Biochemist: Which surface of our target, a CHAP domain-containing protein from Gammaproteobacteria, does this antibody Fv cover?

The target sequence is: MDVSKFSQLLAKITRTTSTQKCARSIRVALQSSGAKIQQHPVAASDWGNTLQKLGFTKIMPQFDRPQKGDIYIIKATSKHSYGHIAGYSGSDWVSDFKQRTYDVYKDKKVTYEYYRLPN

The starting Fv is: VH: EVQLVESGGGLVQPGGSLRLSCAASGFNFGTYDMNWVRQAPGKGLEWVSYIHRTGSDIYYADSVKGRFTISRDNAKNSLYLQMNSLRAEDTAVYYCARERYTPTSPDNGRSFEYWGQGTLVTVSS VL: DIVMTQSPLSLPVTPGEPASISCRSSQSLEDEFDYNNLDWYLQKPGQSPQLLIYLADDRASGVPDRFSGSGSGTDFTLKISRVEAEDVGVYYCMQSYNLYTFGQGTRLEIK

This is the structural model for those sequences.
Amino acid sequence: MDVSKFSQLLAKITRTTSTQKCARSIRVALQSSGAKIQQHPVAASDWGNTLQKLGFTKIMPQFDRPQKGDIYIIKATSKHSYGHIAGYSGSDWVSDFKQRTYDVYKDKKVTYEYYRLPN
Amino acid sequence: EVQLVESGGGLVQPGGSLRLSCAASGFNFGTYDMNWVRQAPGKGLEWVSYIHRTGSDIYYADSVKGRFTISRDNAKNSLYLQMNSLRAEDTAVYYCARERYTPTSPDNGRSFEYWGQGTLVTVSS
Amino acid sequence: DIVMTQSPLSLPVTPGEPASISCRSSQSLEDEFDYNNLDWYLQKPGQSPQLLIYLADDRASGVPDRFSGSGSGTDFTLKISRVEAEDVGVYYCMQSYNLYTFGQGTRLEIK
Repeated sequence: MDVSKFSQLLAKITRTTSTQKCARSIRVALQSSGAKIQQHPVAASDWGNTLQKLGFTKIMPQFDRPQKGDIYIIKATSKHSYGHIAGYSGSDWVSDFKQRTYDVYKDKKVTYEYYRLPN
Repeated sequence: EVQLVESGGGLVQPGGSLRLSCAASGFNFGTYDMNWVRQAPGKGLEWVSYIHRTGSDIYYADSVKGRFTISRDNAKNSLYLQMNSLRAEDTAVYYCARERYTPTSPDNGRSFEYWGQGTLVTVSS
Repeated sequence: DIVMTQSPLSLPVTPGEPASISCRSSQSLEDEFDYNNLDWYLQKPGQSPQLLIYLADDRASGVPDRFSGSGSGTDFTLKISRVEAEDVGVYYCMQSYNLYTFGQGTRLEIK
């Protein structure tokens, strides 16, 4: 999987509001960058194992120092049953839209999982 | 300390052009989205234009679309507004404004947290 | 286009008394993450605007707790629990749901 291509594809998303397709947008960008994904969950919350099968390592959140190609997940909550997933383009966190910041849920009592592709 | 200083205002005839500058200091300019907001004398605030921190996304108010061009030079910590085909209704004080958020911020929203002092543009025969 | 309407447009107050300013939008400002994308700004005489309230009810840094914001959807209110002389100026609401639109302003004056 080509991290530079993944980051460039994320940077091309210019939409500023969600279409509720965050997992699909990340999947399409990953596949277009050479990731081989045969089966995947619907809910963003469940993507951890899929990312690890692609070679990503789960690490402590690095929101203060994100790198191109980093992916994070917000685990499902009672209000947001699918959770959320976004990738870092080098300048923005991007899901199905270009986010203002990583912290998109109003309820701040959420669990983050953070993934990085090792060199 | 965060500072935003506008310059380039002045008197210009209808149909003329001006280029406004906003010099930024005291923060990492390249990590912030920027806006221009104007205020006609004795009137309220009107949003004019937005530019993304990388320069990739740009939006304009309908009243200026096609006549004004926003740009930024992150190496020079500067925001610009090129104003062409000026009209009397463009007479205003022009403010540059910094949005509150960066990709690493835990806070959300699109608020104008810091404003410059403004520069006056007068379009008059 | 989203239209923002403030009332009253002029608000004379006695120092020490409460004040309330209304802002109504032509469309809901609530997004899919449950935020209300509405800010309040104060422009004191001869000064640039300053942020008071963001996301409908969050106070900006350094803003006194006598200022509070409330509301959701299309109806929003800024309250000042006890008006002080330094609160004089023009108050603007602004929507940031779709680009940016300011209300027409409310001039608060000491009578």

Structural biologist: Mostly loops, with VH around D92, K98 and R100, and VL against V104, Y105 and K106. All structures and binding changes here are computed, and none is confirmed by measurement. Numbering is sequential along each chain, not an antibody scheme. Binder residues carry VH or VL; the rest are the target's.

Biochemist: The first mutant combines VH D57E and VL D34S. The VH aspartate touches T14 and pairs with K98, while the VL aspartate pairs with K79. Could these edits cost the binder some grip?

Structural biologist: No, the predicted grip stays about the same. Glutamate keeps the K98 salt bridge without the T14 contact, and serine only grazes K79 and K106. The K79 bridge seems dispensable here. The starting design remains the running best.

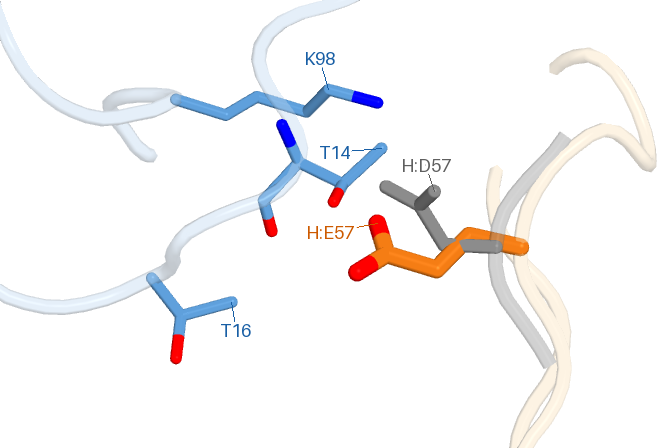
VH D57E near T14, T16 and K98, with the old side chain gray, the new one orange and target residues blue. Here and below, any dashes link polar atoms that lie close in one sampled model; the text follows the consensus of the predictions, so the two can differ.

Biochemist: VL F33 lies against S18, F97, V104 and Y105. Does VL F33Q render the binder less effective?

Structural biologist: Yes, far less effective by prediction, with no reliable bound arrangement. A flexible, polar glutamine is probably a poor substitute for a flat ring on this largely hydrophobic patch.

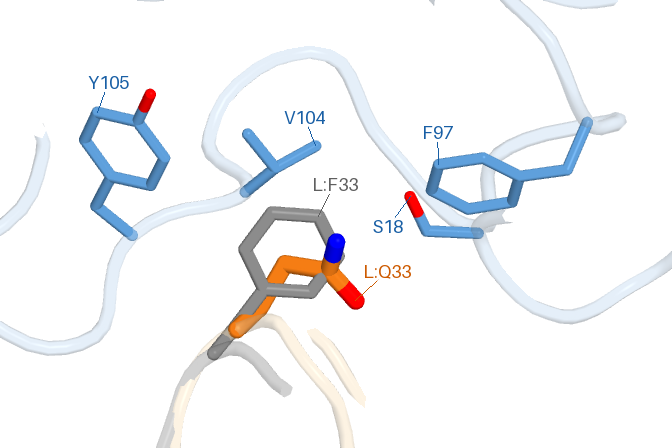
VL F33Q with the target's S18, F97, V104 and Y105.

Biochemist: How would binding shift with VL F33I at that same patch, plus VH D107M, where the aspartate just brushes T101?

Structural biologist: It would likely weaken greatly, and again the complex cannot be placed with confidence. Isoleucine is hydrophobic, so ring shape may matter as well, though the methionine could share the blame.

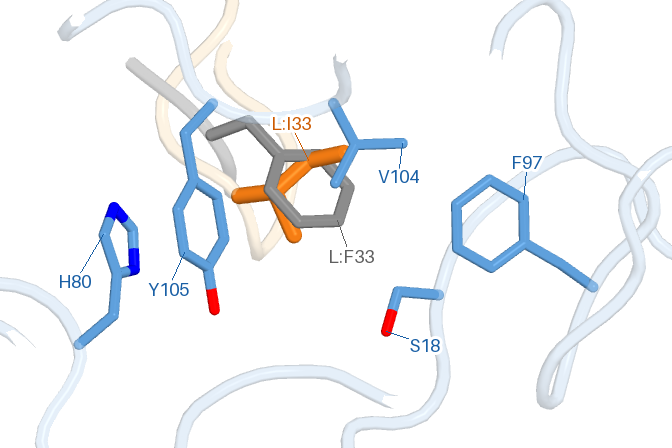
VL F33I with the target's S18, H80, F97, V104 and Y105.

Biochemist: VH P103 loosely borders Y88, S91, W93 and R100 through Y102, and VH S111 has no lasting contact. Could VH P103V with VH S111D loosen the hold?

Structural biologist: No, the modelled hold is about unchanged. Valine meets D92 and its backbone bonds to T101, while the aspartate stays out of contact. Contacts with T14 and P66 disappear elsewhere, so gains and losses may cancel.

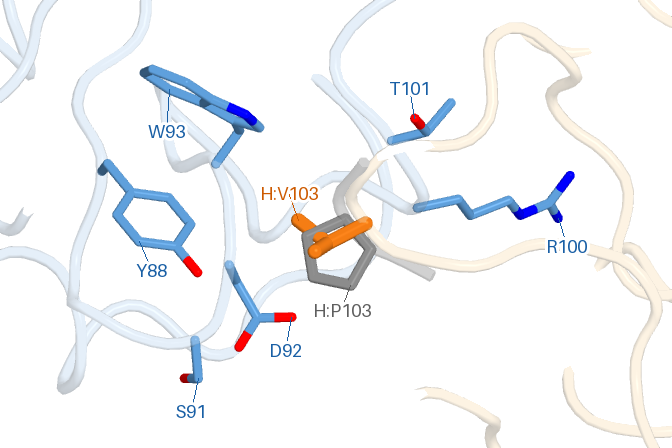
VH P103V among the target's Y88, S91, D92, W93, R100 and T101.

Biochemist: Take VH P103A at that loosely held position, with VH R110Y, whose arginine rests against R100. Is the binder less effective?

Structural biologist: No, it is predicted to be more effective, and both edits enter the running best. Alanine makes only light contacts, but tyrosine lies against R15 and R100. VH Y50 and VH Y59 also reach R15, although some T101 contacts go. Replacing a repelling positive charge with a ring suited to arginines plausibly helps, but neither edit is isolated.

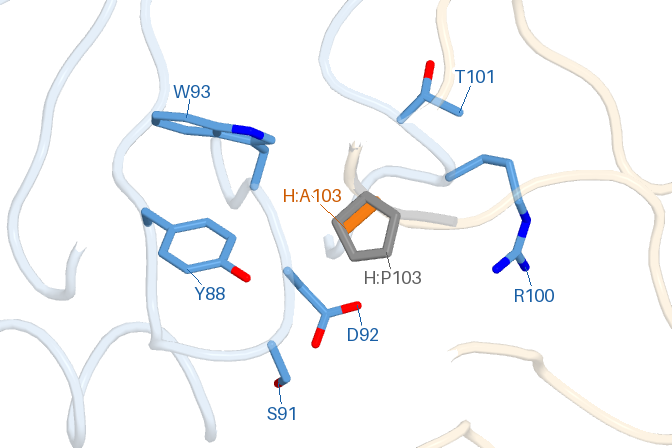
VH P103A among the target's Y88, S91, D92, W93, R100 and T101.

Biochemist: VH T54 skims S91, and VH T104 sits against F63, D64 and P66. What would VH T54H and VH T104W do to binding?

Structural biologist: It would probably weaken sharply. Histidine gains contact with S91, but tryptophan retains only P66, and VH D107 loses its links to T101 and K108. The extra bulk may displace the CDR-H3 loop.

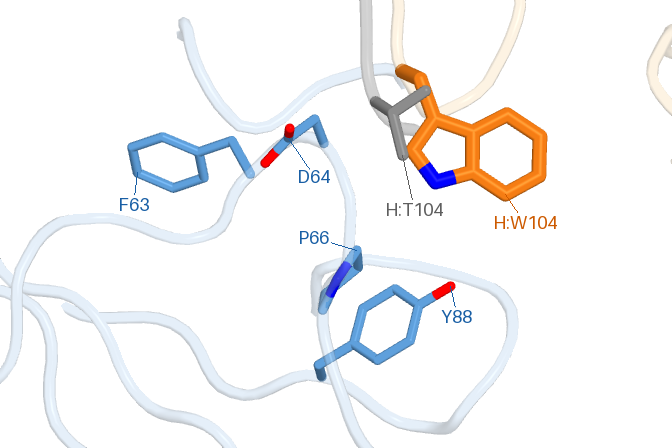
VH T104W beside the target's F63, D64, P66 and Y88.

Biochemist: VL E32 hydrogen-bonds to S18 and touches Q20. Could VL E32N cost some grip?

Structural biologist: No, the predicted grip tightens, and this edit joins the running best. Asparagine still touches Q20 and now hydrogen-bonds to it. A neutral side chain that can both donate and accept hydrogen bonds seems to suit that glutamine better than a carboxylate does.

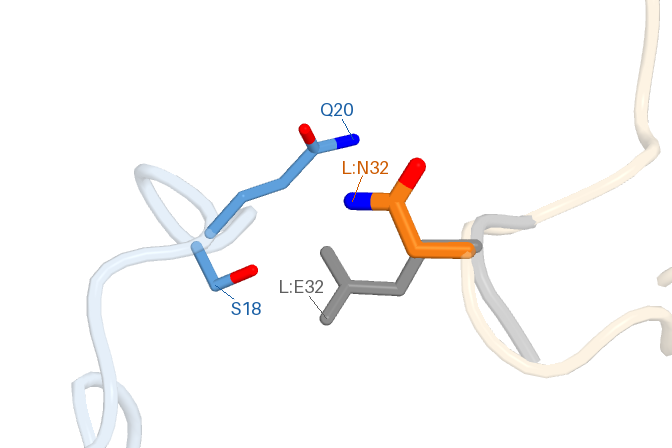
VL E32N beside the target's S18 and Q20.

Biochemist: VH G109 is only just in reach of R100, while VL Y100 lies against R15 and hydrogen-bonds to it. Do VH G109A and VL Y100V make the binder less effective?

Structural biologist: Yes, less effective in the prediction. The alanine backbone bonds to R100, but valine makes no lasting contact, and VH Y59 also leaves R15. Losing that hold on R15 is a likely cause, though VH D107 also comes near the like-charged D103.

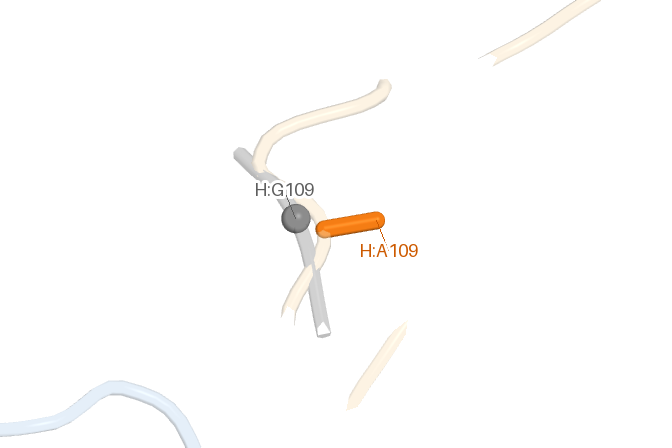
VH G109A, with no target residue close enough to be drawn.

Biochemist: VH D33 forms a salt bridge with R100. VL Y35 lies along V104 to K106, bonding to the backbone of Y105 and K106, and to K108. How would binding respond to VH D33N and VL Y35P?

Structural biologist: It would likely weaken drastically, with no dependable model of the complex. Asparagine removes the charge facing R100, while proline cannot donate hydrogen bonds and may distort CDR-L1. Either could be responsible.

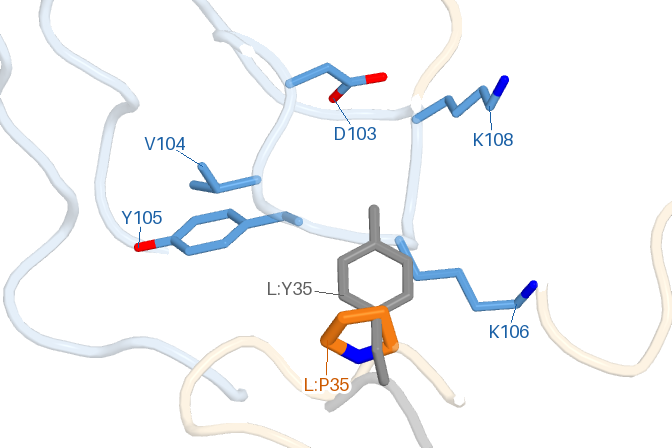
VL Y35P beside the target's D103 through K106 and K108.

Biochemist: VH N108 lightly meets R100, T101, D103 and V104, and VH Y110 rests on R15 and R100. Could VH N108V with VH Y110N loosen the grip?

Structural biologist: Yes, the computed grip loosens greatly, and the binding position becomes uncertain. Asparagine presumably cannot cover the arginines as the ring does, and a branched valine may fit the loop poorly.

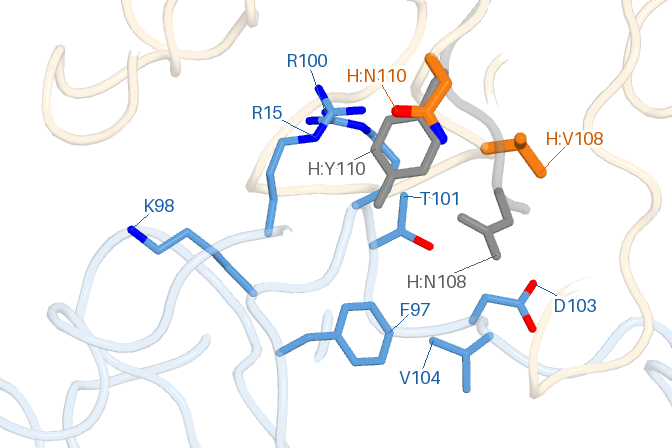
VH N108V and VH Y110N, laid onto the earlier design's pose, near the target's R15, F97, K98, R100, T101, D103 and V104.

Biochemist: Next come VH N108G, replacing that same lightly engaged asparagine, and VL Y100F, at the tyrosine bonded to R15. Is this mutant less effective?

Structural biologist: Yes, it is expected to bind less well. Glycine just grazes R100 and T101, phenylalanine hardly reaches R15, and the bridge from VH D33 to R100 goes. The tyrosine hydroxyl may be what secures R15, though glycine could also slacken CDR-H3.

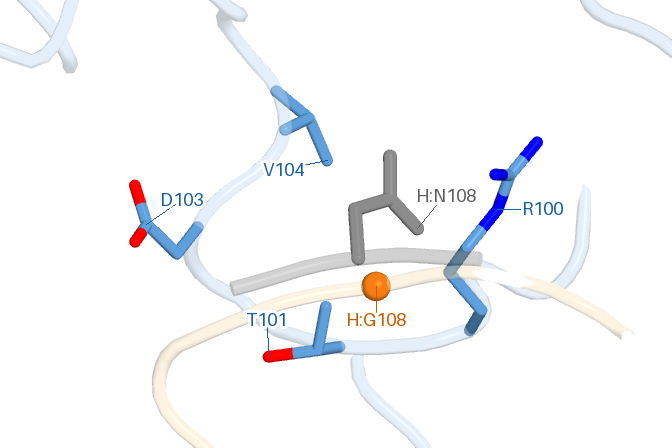
VH N108G near the target's R100, T101, D103 and V104.

Biochemist: VH S105 has faint contact with T101 and Y102. How would binding shift with VH S105G plus VH N108Y, again replacing the asparagine along R100 to V104?

Structural biologist: It would probably weaken a great deal. Glycine's backbone bonds to T101 and tyrosine lies against T101 and V104, but VH D107 loses its links to D103 and K108. The loop may be rearranging at a cost, although the contacts don't explain so large a drop.

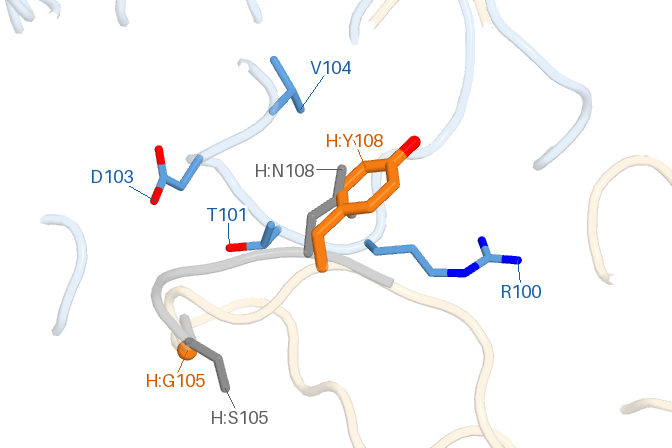
VH N108Y and VH S105G near the target's R100, T101, D103 and V104.

Biochemist: VH D107 bonds through its backbone to T101 and D103 and pairs with K108. VL Y35 still covers V104 to K106 and bonds to K108. Could VH D107G and VL Y35N cost some grip?

Structural biologist: No, the predicted grip tightens, and both pass into the running best. Glycine keeps the backbone bonds without the salt bridge. The new asparagine touches K106 and bonds to the V104 backbone, as VH N108 now does too, and VL D57 pairs with K106. Smaller residues may let the loops settle closer, but the credit cannot be divided.

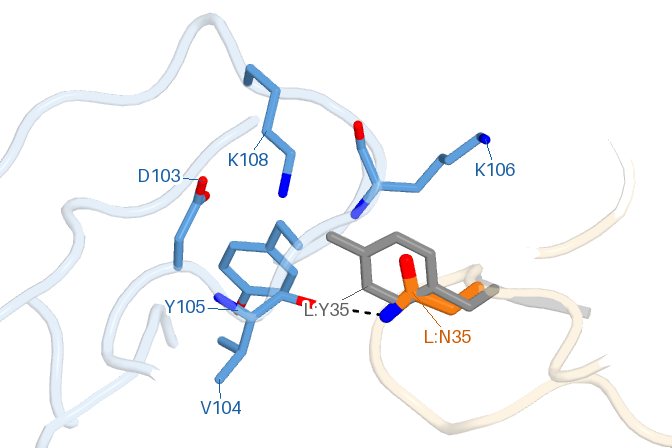
VL Y35N beside the target's D103 through K106 and K108.

Biochemist: VH P106 skirts Y102 and D103, and VH G107 holds those backbone bonds to T101 and D103. Do VH P106V and VH G107R render the binder less effective?

Structural biologist: Yes, much less effective as modelled. Valine stays peripheral, while arginine loses both bonds and only brushes T101 and K108. VH Y101 also leaves R100, and VL D58 leaves K106. A long, positive side chain near K108 probably disrupts the close approach, and losing proline's rigidity may contribute.

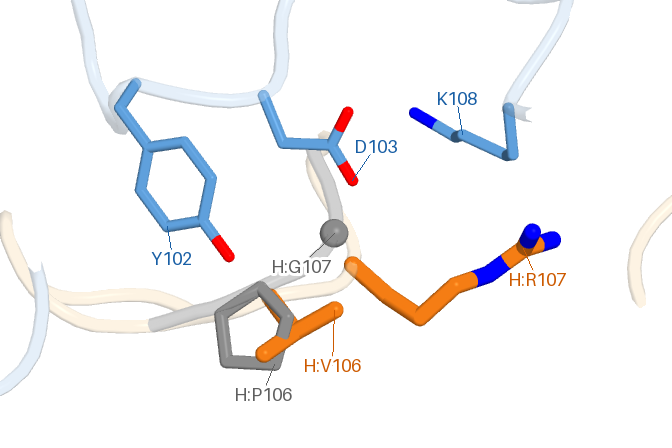
VH G107R and VH P106V near the target's Y102, D103 and K108.

Biochemist: VL N32 hydrogen-bonds to Q20. How would binding change with VL N32H?

Structural biologist: It would probably not shift much, so the running best keeps asparagine. Histidine bonds to Q20 and rests against it, though the bridge from VL D58 to K106 lapses. Either uncharged hydrogen-bonding partner seems to serve.

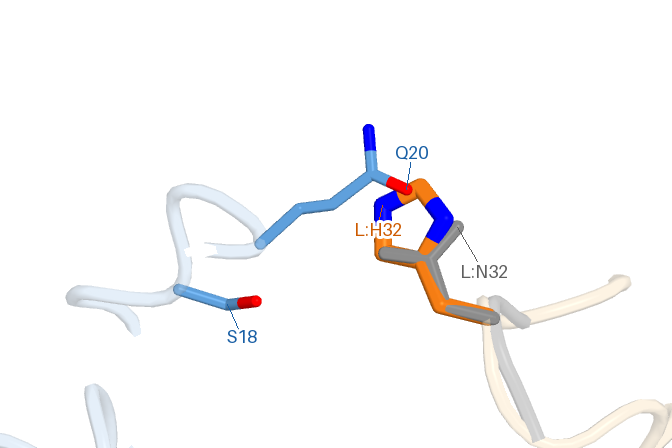
VL N32H beside the target's S18 and Q20.

Biochemist: VL F33 now contacts H84, F97, V104 and Y105, with a backbone bond to K106. Could VL F33H loosen the grip, together with VH G107A at the glycine bonded to T101 and D103?

Structural biologist: Yes, the predicted grip loosens. Histidine keeps those contacts except H84, alanine loses the D103 bond, and VH N108 lets go of V104. A smaller, more polar ring may cover the patch less well, and even a methyl group may crowd CDR-H3.

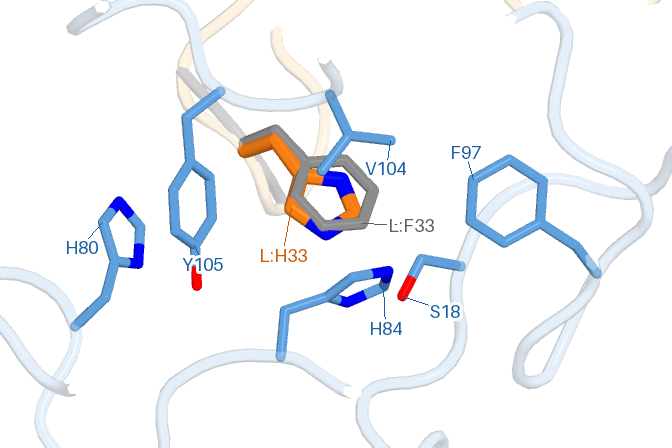
VL F33H with the target's S18, H80, H84, F97, V104 and Y105.

Biochemist: VL N35 bonds to the V104 backbone and touches K106, which pairs with VL D58. Do VL N35T and VL D58T leave the binder less effective?

Structural biologist: Yes, weaker binding is predicted. VL T35 only skims V104 and K106, VL T58 makes no lasting contact, and VL D57 loses K106 too. Threonine is probably too short for the backbone bond, and it lacks the charge to hold the lysine.

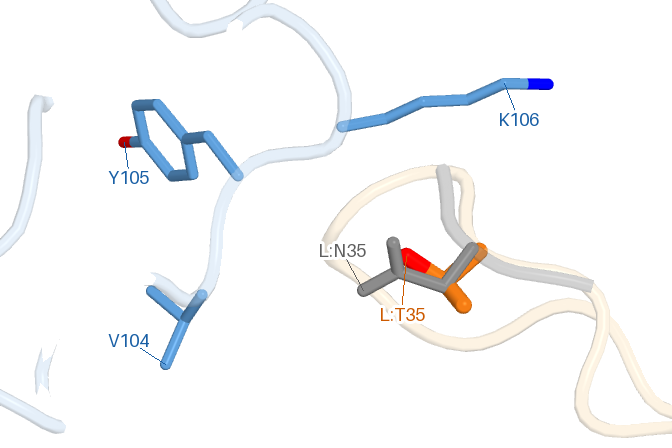
VL N35T beside the target's V104, Y105 and K106.

Biochemist: Which design comes out best overall?

Structural biologist: The one carrying VH P103A, VH D107G, VH R110Y, VL E32N and VL Y35N. It is predicted to bind far better than the start, with a confidently modelled interface.

Its sequence is: VH: EVQLVESGGGLVQPGGSLRLSCAASGFNFGTYDMNWVRQAPGKGLEWVSYIHRTGSDIYYADSVKGRFTISRDNAKNSLYLQMNSLRAEDTAVYYCARERYTATSPGNGYSFEYWGQGTLVTVSS VL: DIVMTQSPLSLPVTPGEPASISCRSSQSLEDNFDNNNLDWYLQKPGQSPQLLIYLADDRASGVPDRFSGSGSGTDFTLKISRVEAEDVGVYYCMQSYNLYTFGQGTRLEIK

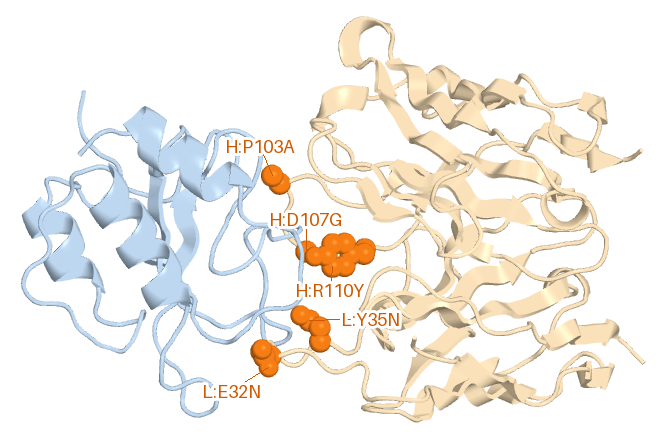
The whole final complex, with the target pale blue, the binder pale orange and side chains that differ from the start as orange spheres.

Biochemist: So what does this target want from a binder?

Structural biologist: The predictions favor phenylalanine at VL 33 against H84, F97, V104 and Y105, and an uncharged hydrogen-bonding residue at VL 32 for Q20. They favor tyrosines around R15 and R100, notably VH Y110 and VL Y100, and acids facing positive charges: VH D33 and VH E99 at R100, VL D57 and VL D58 at K106. VH H52 and VH R53 hold D92.

Along T101 to V104, they favor close backbone hydrogen bonding through glycine at VH 107 and asparagines at VH 108 and VL 35. They disfavor bulk at VH 104, VH 107 and VH 108, positive charge beside R100 or K108, and giving up the rings at VL 33, VL 100 or VH 110. Apart from the single edits at VL 32 and VL 33, these preferences are inferred from paired edits and modelled contacts, so they are less certain.